# Mutations in a nanobody against a DUF465 domain-containing protein

The target was a DUF465 domain-containing protein from Gammaproteobacteria.

Target sequence: MPLEQHPLSREFPDFHAELKQLHGNDAHFTRLAADYESLDKRIYEVEGGREPLDDLALQGLKQQRVQLKDEIAERLRKANGKGH

Starting nanobody, numbered sequentially rather than by an antibody scheme: QVQLQESGGGTVQPGGSLKLSCSAAPESLLGGLLIGWFRQAPGQEREFVAGIDWLRGTTYYADSVKGRFTISRDNAMNAVYLQMNSVKAEDTAVYYCAAGFSDGFRGSAEYARYWGQGTQVTVSS

The predicted pose of the binder on its target:
Amino acid sequence: MPLEQHPLSREFPDFHAELKQLHGNDAHFTRLAADYESLDKRIYEVEGGREPLDDLALQGLKQQRVQLKDEIAERLRKANGKGH
Amino acid sequence: QVQLQESGGGTVQPGGSLKLSCSAAPESLLGGLLIGWFRQAPGQEREFVAGIDWLRGTTYYADSVKGRFTISRDNAMNAVYLQMNSVKAEDTAVYYCAAGFSDGFRGSAEYARYWGQGTQVTVSS
């Protein structure tokens, strides 16, 4: 089964300017992004067979990744949607 | 959302031992976390002490405590322990249980997503 990482630039293609703007300028966003990328890397290693993990534990990590992604999306929408 | 609660703090003589405990809940939210300890002496910033990867059991230590402190976990009790041996006056601090996802957790308190309330450890003759 081919594995792919889910970097934020791929997950949010319409927000590249906001990703660039918030990284390094928004401490909360910087922490969220670091958390997401650490978890995404871990999921990638589990699915590639480099780290054993049972299916329920893996599903739990994927649910945590979704939660972090949703928090990031909200911050990106705020940065983009100031005129709305 | 993740709740962390410390216990076991107190006064200990130099060279002595003390064991701290951290209860973590709910179990369903612990899977991606490194859980461990920071400490803060008066007038200092919080510094990383030790951490454990909840799923893998891999342990990490600050250089200042290597060989003296041991971190462990109990999956059945959802607890993390810090065994402090050969304690020194410089170990006097408030000890906080903390957790986060990022590898930066071991380098800076700002990467801790969840915190306990703290427990005082005092090394005094």

All structures and binding outcomes here were computed, not measured.

(1) According to the structural model, S28P in the binder's CDR1 increased binding. Serine had made no lasting contact, whereas proline lay lightly against target L56, A57, G60 and L61. Binder L29 also gained packing on target Q64, G31 a backbone hydrogen bond to target R42, and R56 a salt bridge to target E45. Proline restricts the backbone and may have settled the loop against the helix. This mutant became the incumbent, the best design so far.

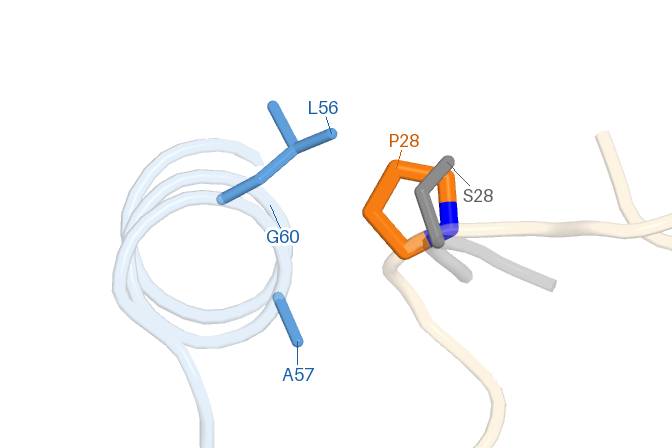
S28P near target L56, A57 and G60, with the old binder laid onto the new pose; in close-ups the old side chain is gray, the new one orange and the target's residues blue. Each close-up shows one of several predicted models, with close polar atoms joined by dashes; only those that persist from model to model count as bonds in the text.

(2) Versus the incumbent, the mutant combining G31L, D53S, S102T and R113H was predicted to be a far weaker binder. It could not be placed reliably on the target. Binder D53 had formed a salt bridge with target R42, and binder R113 had paired with target D35 and E71. Neutral serine and mostly uncharged histidine would give up these attractions, although no mutation could be blamed individually.

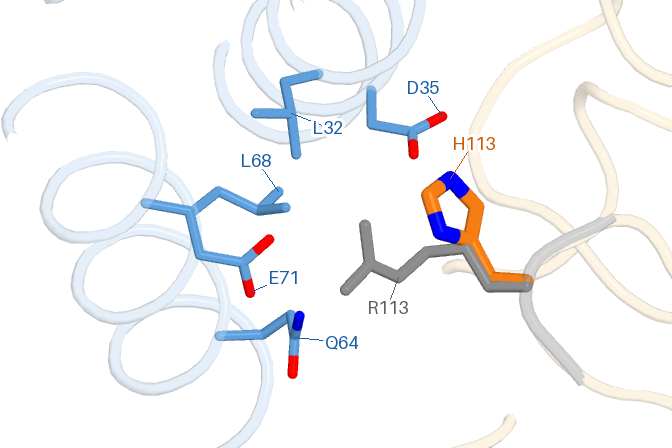
R113H, laid onto the incumbent's pose, with target L32, D35, Q64, L68 and E71.

(3) The predicted effect of P28F was weaker binding. Though larger than proline, phenylalanine found no stable contact. The bond from binder G31 to target R42 and the salt bridge from binder R56 to target E45 disappeared, despite new CDR1 contacts with target Q63 and Q64. Proline's value therefore seemed to lie in shaping the loop more than in being hydrophobic, and it stayed.

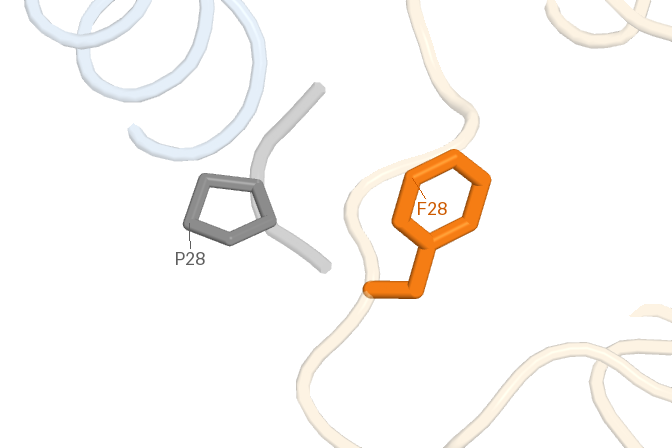
P28F, with the old binder laid onto the new pose and no target residue near enough to draw.

(4) The model predicted that G31E, S102N, Y111D and Y114H together greatly decreased binding. No dependable pose emerged. In the incumbent, binder Y111 had rested on target R31, and binder G31 had lain near a largely nonpolar stretch of the target. Acidic replacements could have cost aromatic packing at the first site and buried a charge at the second, but these effects were not separated.

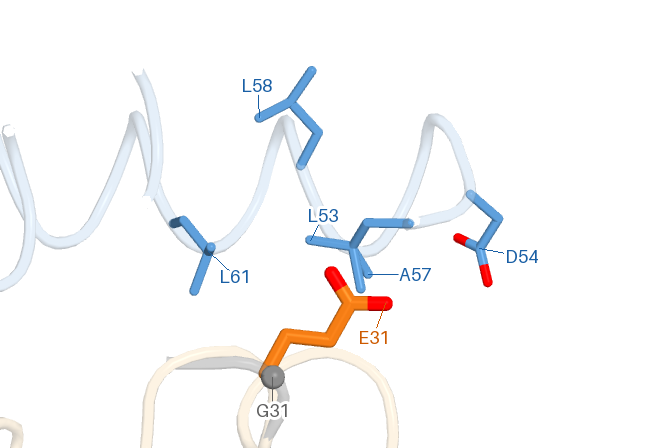
G31E, laid onto the incumbent's pose, with target L53, D54, A57, L58 and L61.

(5) The D103R mutant, altered in CDR3, was expected to be a weaker binder than the incumbent. Its placement on the target was uncertain. The aspartate had only grazed target S38, so its contacts did not explain the loss. Reversing a charge near a surface bearing target R31 and R42 may have been unfavorable.

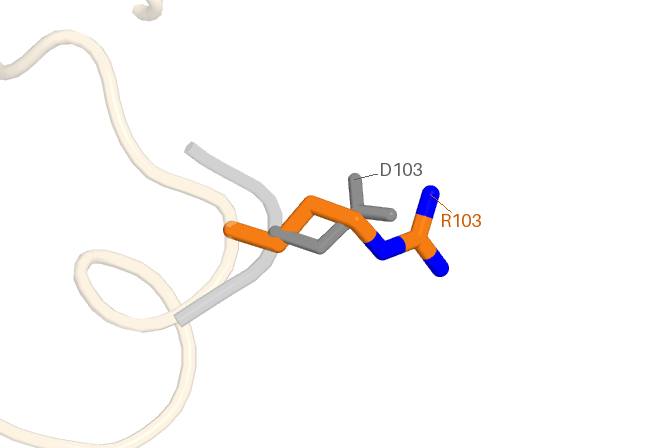
D103R, with no target residue within drawing range.

(6) The computed result of L29F, S102Y, E110K and R113P was much weaker binding. The complex could not be modelled with confidence. Lysine put a positive charge where binder E110 had paired with target R31, and proline removed the side chain that had bridged to target D35 and E71. Aromatic rings at binder positions 29 and 102 may also have crowded the interface.

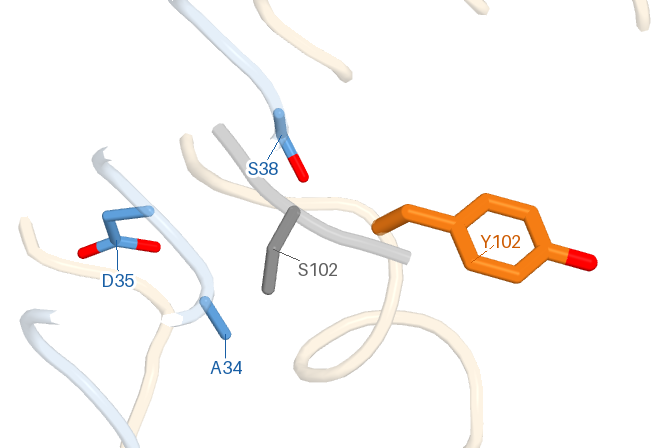
S102Y, laid onto the incumbent's pose, with target A34, D35 and S38.

(7) According to the model, F101R in CDR3 sharply decreased binding. The phenylalanine had lain against target D35, L39 and Q64, and with arginine no convincing pose remained. Although arginine might in principle pair with D35, this site appeared to need a flat, nonpolar ring more than a flexible, charged chain.

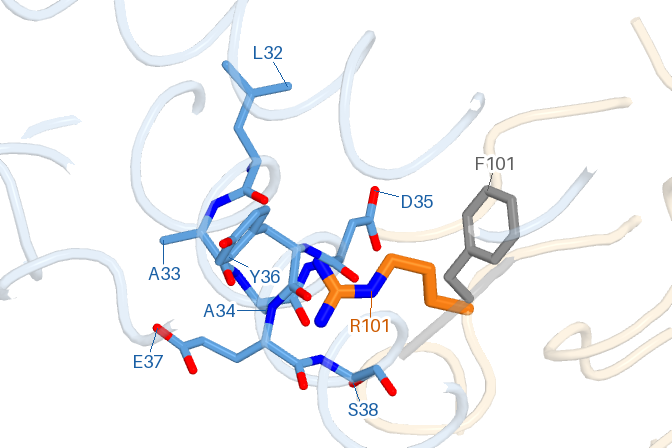
F101R, laid onto the incumbent's pose, with target L32, A33, A34, D35, Y36, E37 and S38.

(8) Against the incumbent, the mutant carrying R56Y, E110I, R113N and Y114Q was modelled as much the weaker binder. Its position on the target was unresolved. The mutations removed the charges that had linked binder R56 to target E45 and E51, binder E110 to target R31, and binder R113 to target D35 and E71. Their joint loss was a plausible cause, with the share of each unknown.

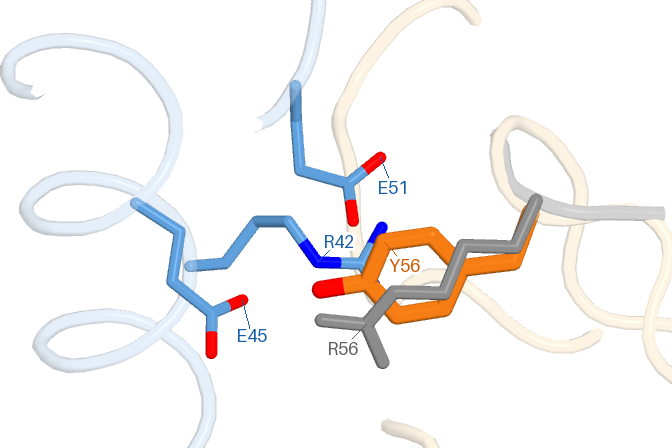
R56Y, laid onto the incumbent's pose, with target R42, E45 and E51.

(9) The expected effect of D103Q was that binding weakened. Glutamine brushed target S38 just as aspartate had, so the contacts offered no explanation. Since neutral and positive replacements had both fared worse, the aspartate may have helped through longer-range attraction or through the shape of CDR3. It was retained.

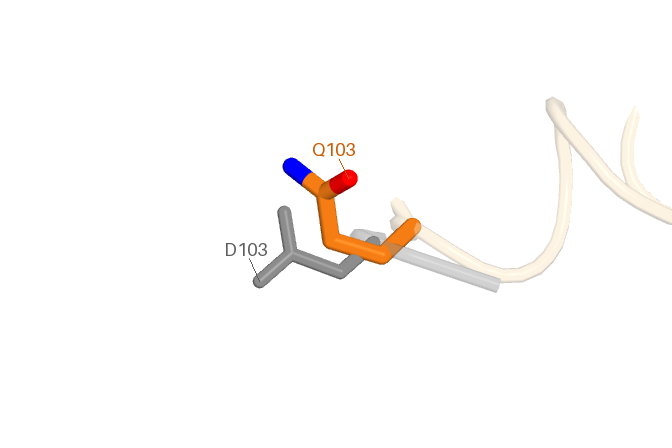
D103Q, with no target residue close enough to be shown.

(10) In the model, P28S, G31A, S102H and G104Y together decreased binding. Serine lost proline's light contact with the target helix, and binder L29 no longer packed on target Q64. Binder A31 made a backbone hydrogen bond to Q64 in place of glycine's bond to target R42. Histidine reached target A34 and S38, while tyrosine found no partner. Losing the proline may have mattered, but it was not isolated here.

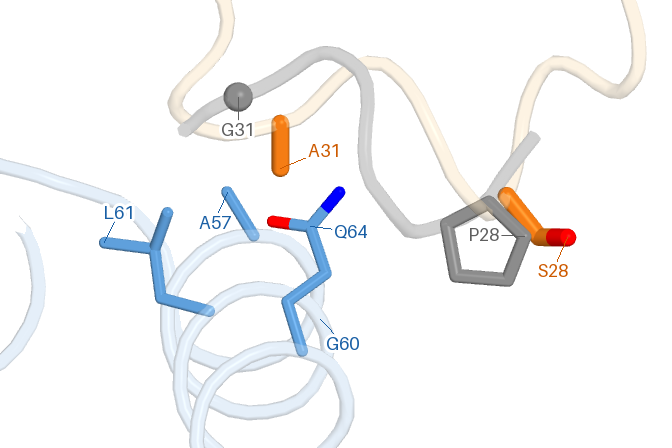
G31A and P28S, with the old binder laid onto the new pose, near target A57, G60, L61 and Q64.

(11) Versus the incumbent, the mutant with G31A alone was predicted to be the stronger binder. Glycine's backbone hydrogen bond to target R42 gave way to packing of alanine against target L53. A methyl group seemed to suit this nonpolar spot, and it may also have stiffened CDR1. The same mutation had been part of the preceding mutant, where its companions apparently masked the benefit. This became the incumbent.

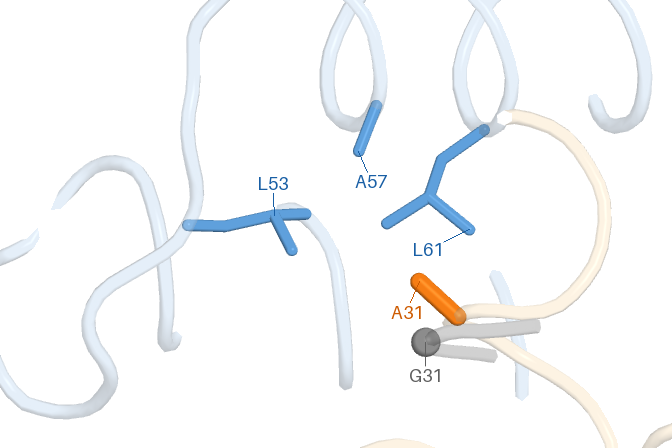
G31A with target L53, A57 and L61.

(12) The modelled consequence of L29H, A31W, R56H and E110Q was weaker binding. Tryptophan lay on target L56, A57 and G60 instead of L53, so a large residue could be accommodated at binder position 31. However, binder H29 lost leucine's packing on target G60 and Q64, and binder H56 made a hydrogen bond to target E51 in place of salt bridges to E45 and E51. Binder Q110 hardly met target R31. The new packing apparently did not repay these losses.

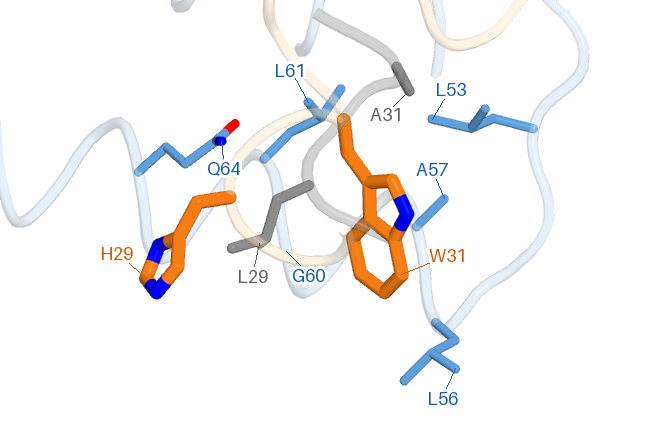
A31W and L29H with target L53, L56, A57, G60, L61 and Q64.

(13) According to the structural model, G100S in CDR3 decreased binding. Serine added a hydrogen bond to target D35, which binder S102 now also engaged through a backbone bond. Elsewhere, binder L29 lost its bond to target Q64, F101 its packing on target L68, and E110 its salt bridge to target R31. In this background, a local gain seemed to come at the expense of the wider fit.

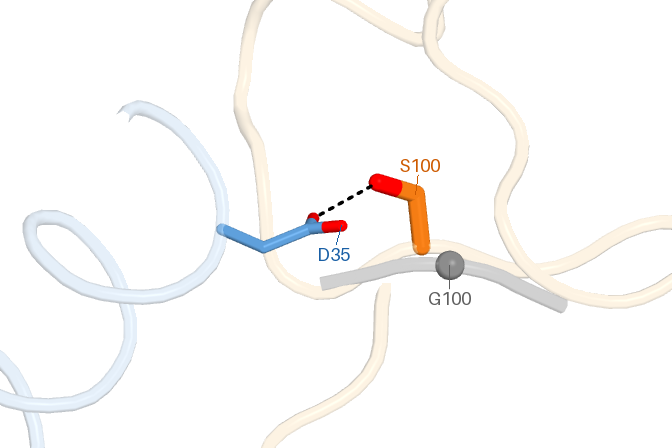
G100S beside target D35.

(14) Compared with the incumbent, the S102T mutant was computed to be a far weaker binder. Serine had packed on target A34, but threonine held no consistent contact, although binder A31 gained contacts with target R42 and L61. The branched side chain may have fitted poorly with CDR3 as it then lay, though the contacts hardly accounted for so large a drop.

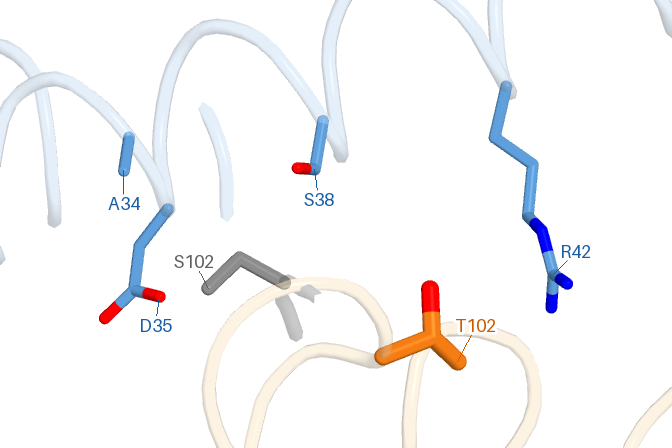
S102T with target A34, D35, S38 and R42.

(15) The predicted effect of L29T, G100S, S102T and E110D together was stronger binding. Binder T29 packed on target G60 and L61 and kept the backbone bond to Q64, while binder E27 gained a similar bond and P28 settled on target G60 and Q63. In CDR3, S100 hydrogen-bonded to target D35, and T102 packed on target A34, with a backbone bond to D35 and a hydrogen bond to S38. Binder D110 kept only the backbone bond to target R31.

G100S and S102T had each been unfavorable alone, so their effects evidently depended on context. Shorter side chains at binder positions 29 and 110 may have let the loops reseat, but no one mutation could be credited. All four passed into the new incumbent.

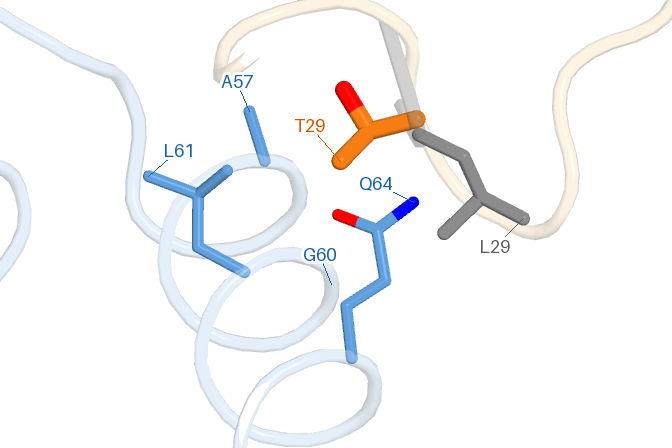
L29T with target A57, G60, L61 and Q64.

(16) The model indicated that P28S, G104A, R106G and S108N greatly decreased binding. The three CDR3 positions had no persistent target contact before or after. Serine only skimmed the helix on which proline had packed, while binder E27 lost its bond to target Q64 and T29 its packing on target G60 and L61. This again suggested that proline organized CDR1, although indirect effects in CDR3 remained possible.

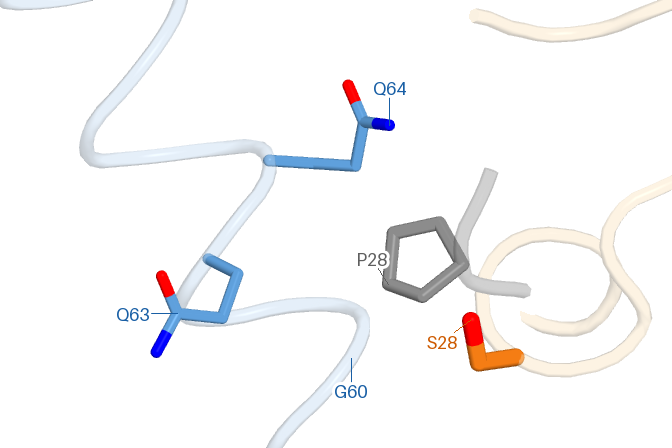
P28S with target G60, Q63 and Q64.

(17) Versus the incumbent, the mutant with F101R in this newer background was predicted to bind far more weakly. Again no reliable pose was found. Phenylalanine had packed on target D35, L39, Q64 and L68, with a backbone bond to D35. The hydrogen bonds added on either side of it apparently could not make up for losing the ring.

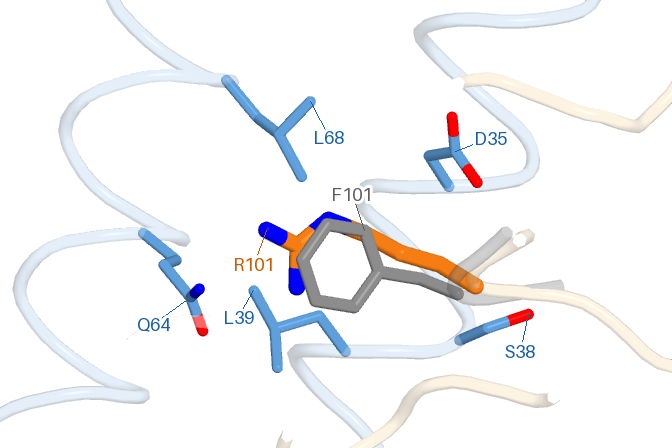
F101R, laid onto the incumbent's pose, with target D35, S38, L39, Q64 and L68.

(18) The expected effect of T29S was much weaker binding. Threonine had packed on target G60 and L61, and the serine mutant could not be positioned with confidence. Serine keeps the hydroxyl but lacks the methyl group, which suggested that nonpolar contact or threonine's restraint on the backbone mattered here. The incumbent was kept.

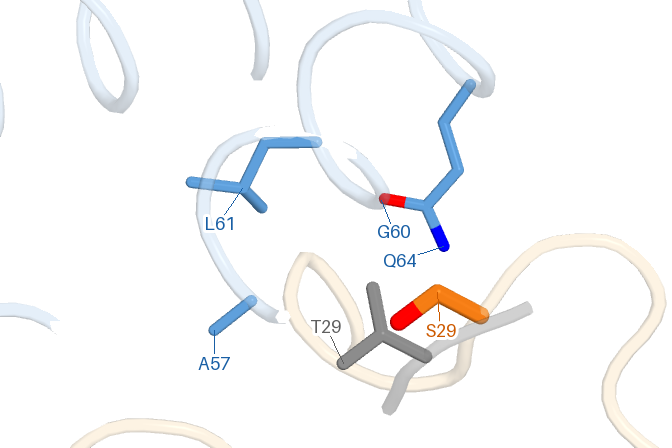
T29S with target A57, G60, L61 and Q64.

The best design overall was mutant 15, carrying S28P, L29T, G31A, G100S, S102T and E110D. It was predicted to bind far better than the starting nanobody, with moderate confidence in the modelled interface.

Final sequence: QVQLQESGGGTVQPGGSLKLSCSAAPEPTLAGLLIGWFRQAPGQEREFVAGIDWLRGTTYYADSVKGRFTISRDNAMNAVYLQMNSVKAEDTAVYYCAASFTDGFRGSADYARYWGQGTQVTVSS

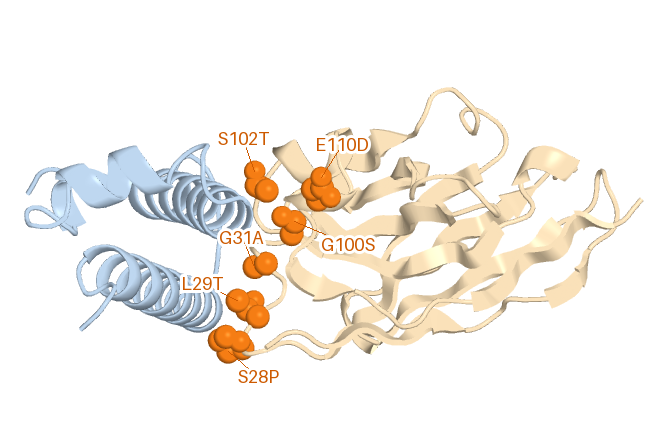
The final complex, with the target pale blue, the binder pale orange and side chains that differ from the start as orange spheres.

The predictions favored a binder centered on an aromatic F101, lying against target D35, L39, Q64 and L68. Beside it, the small hydroxyl-bearing S100 and T102 engaged target D35 and S38, though they were favored only in combination with T29 and D110. In CDR1, the preference was for compact residues with some nonpolar surface: proline at 28 and threonine at 29 against the target helix from G60 to Q64, and alanine at 31 against target L53.

Around this core, the favored designs kept complementary charges, with binder D53 opposite target R42, binder R56 opposite target E45 and E51, and binder R113 opposite target E71. These were changed only in groups, so their individual worth remained uncertain. The predictions argued against arginine at binder position 101, serine or phenylalanine at 28, serine at 29, arginine or glutamine at 103, and removing several salt bridges at once.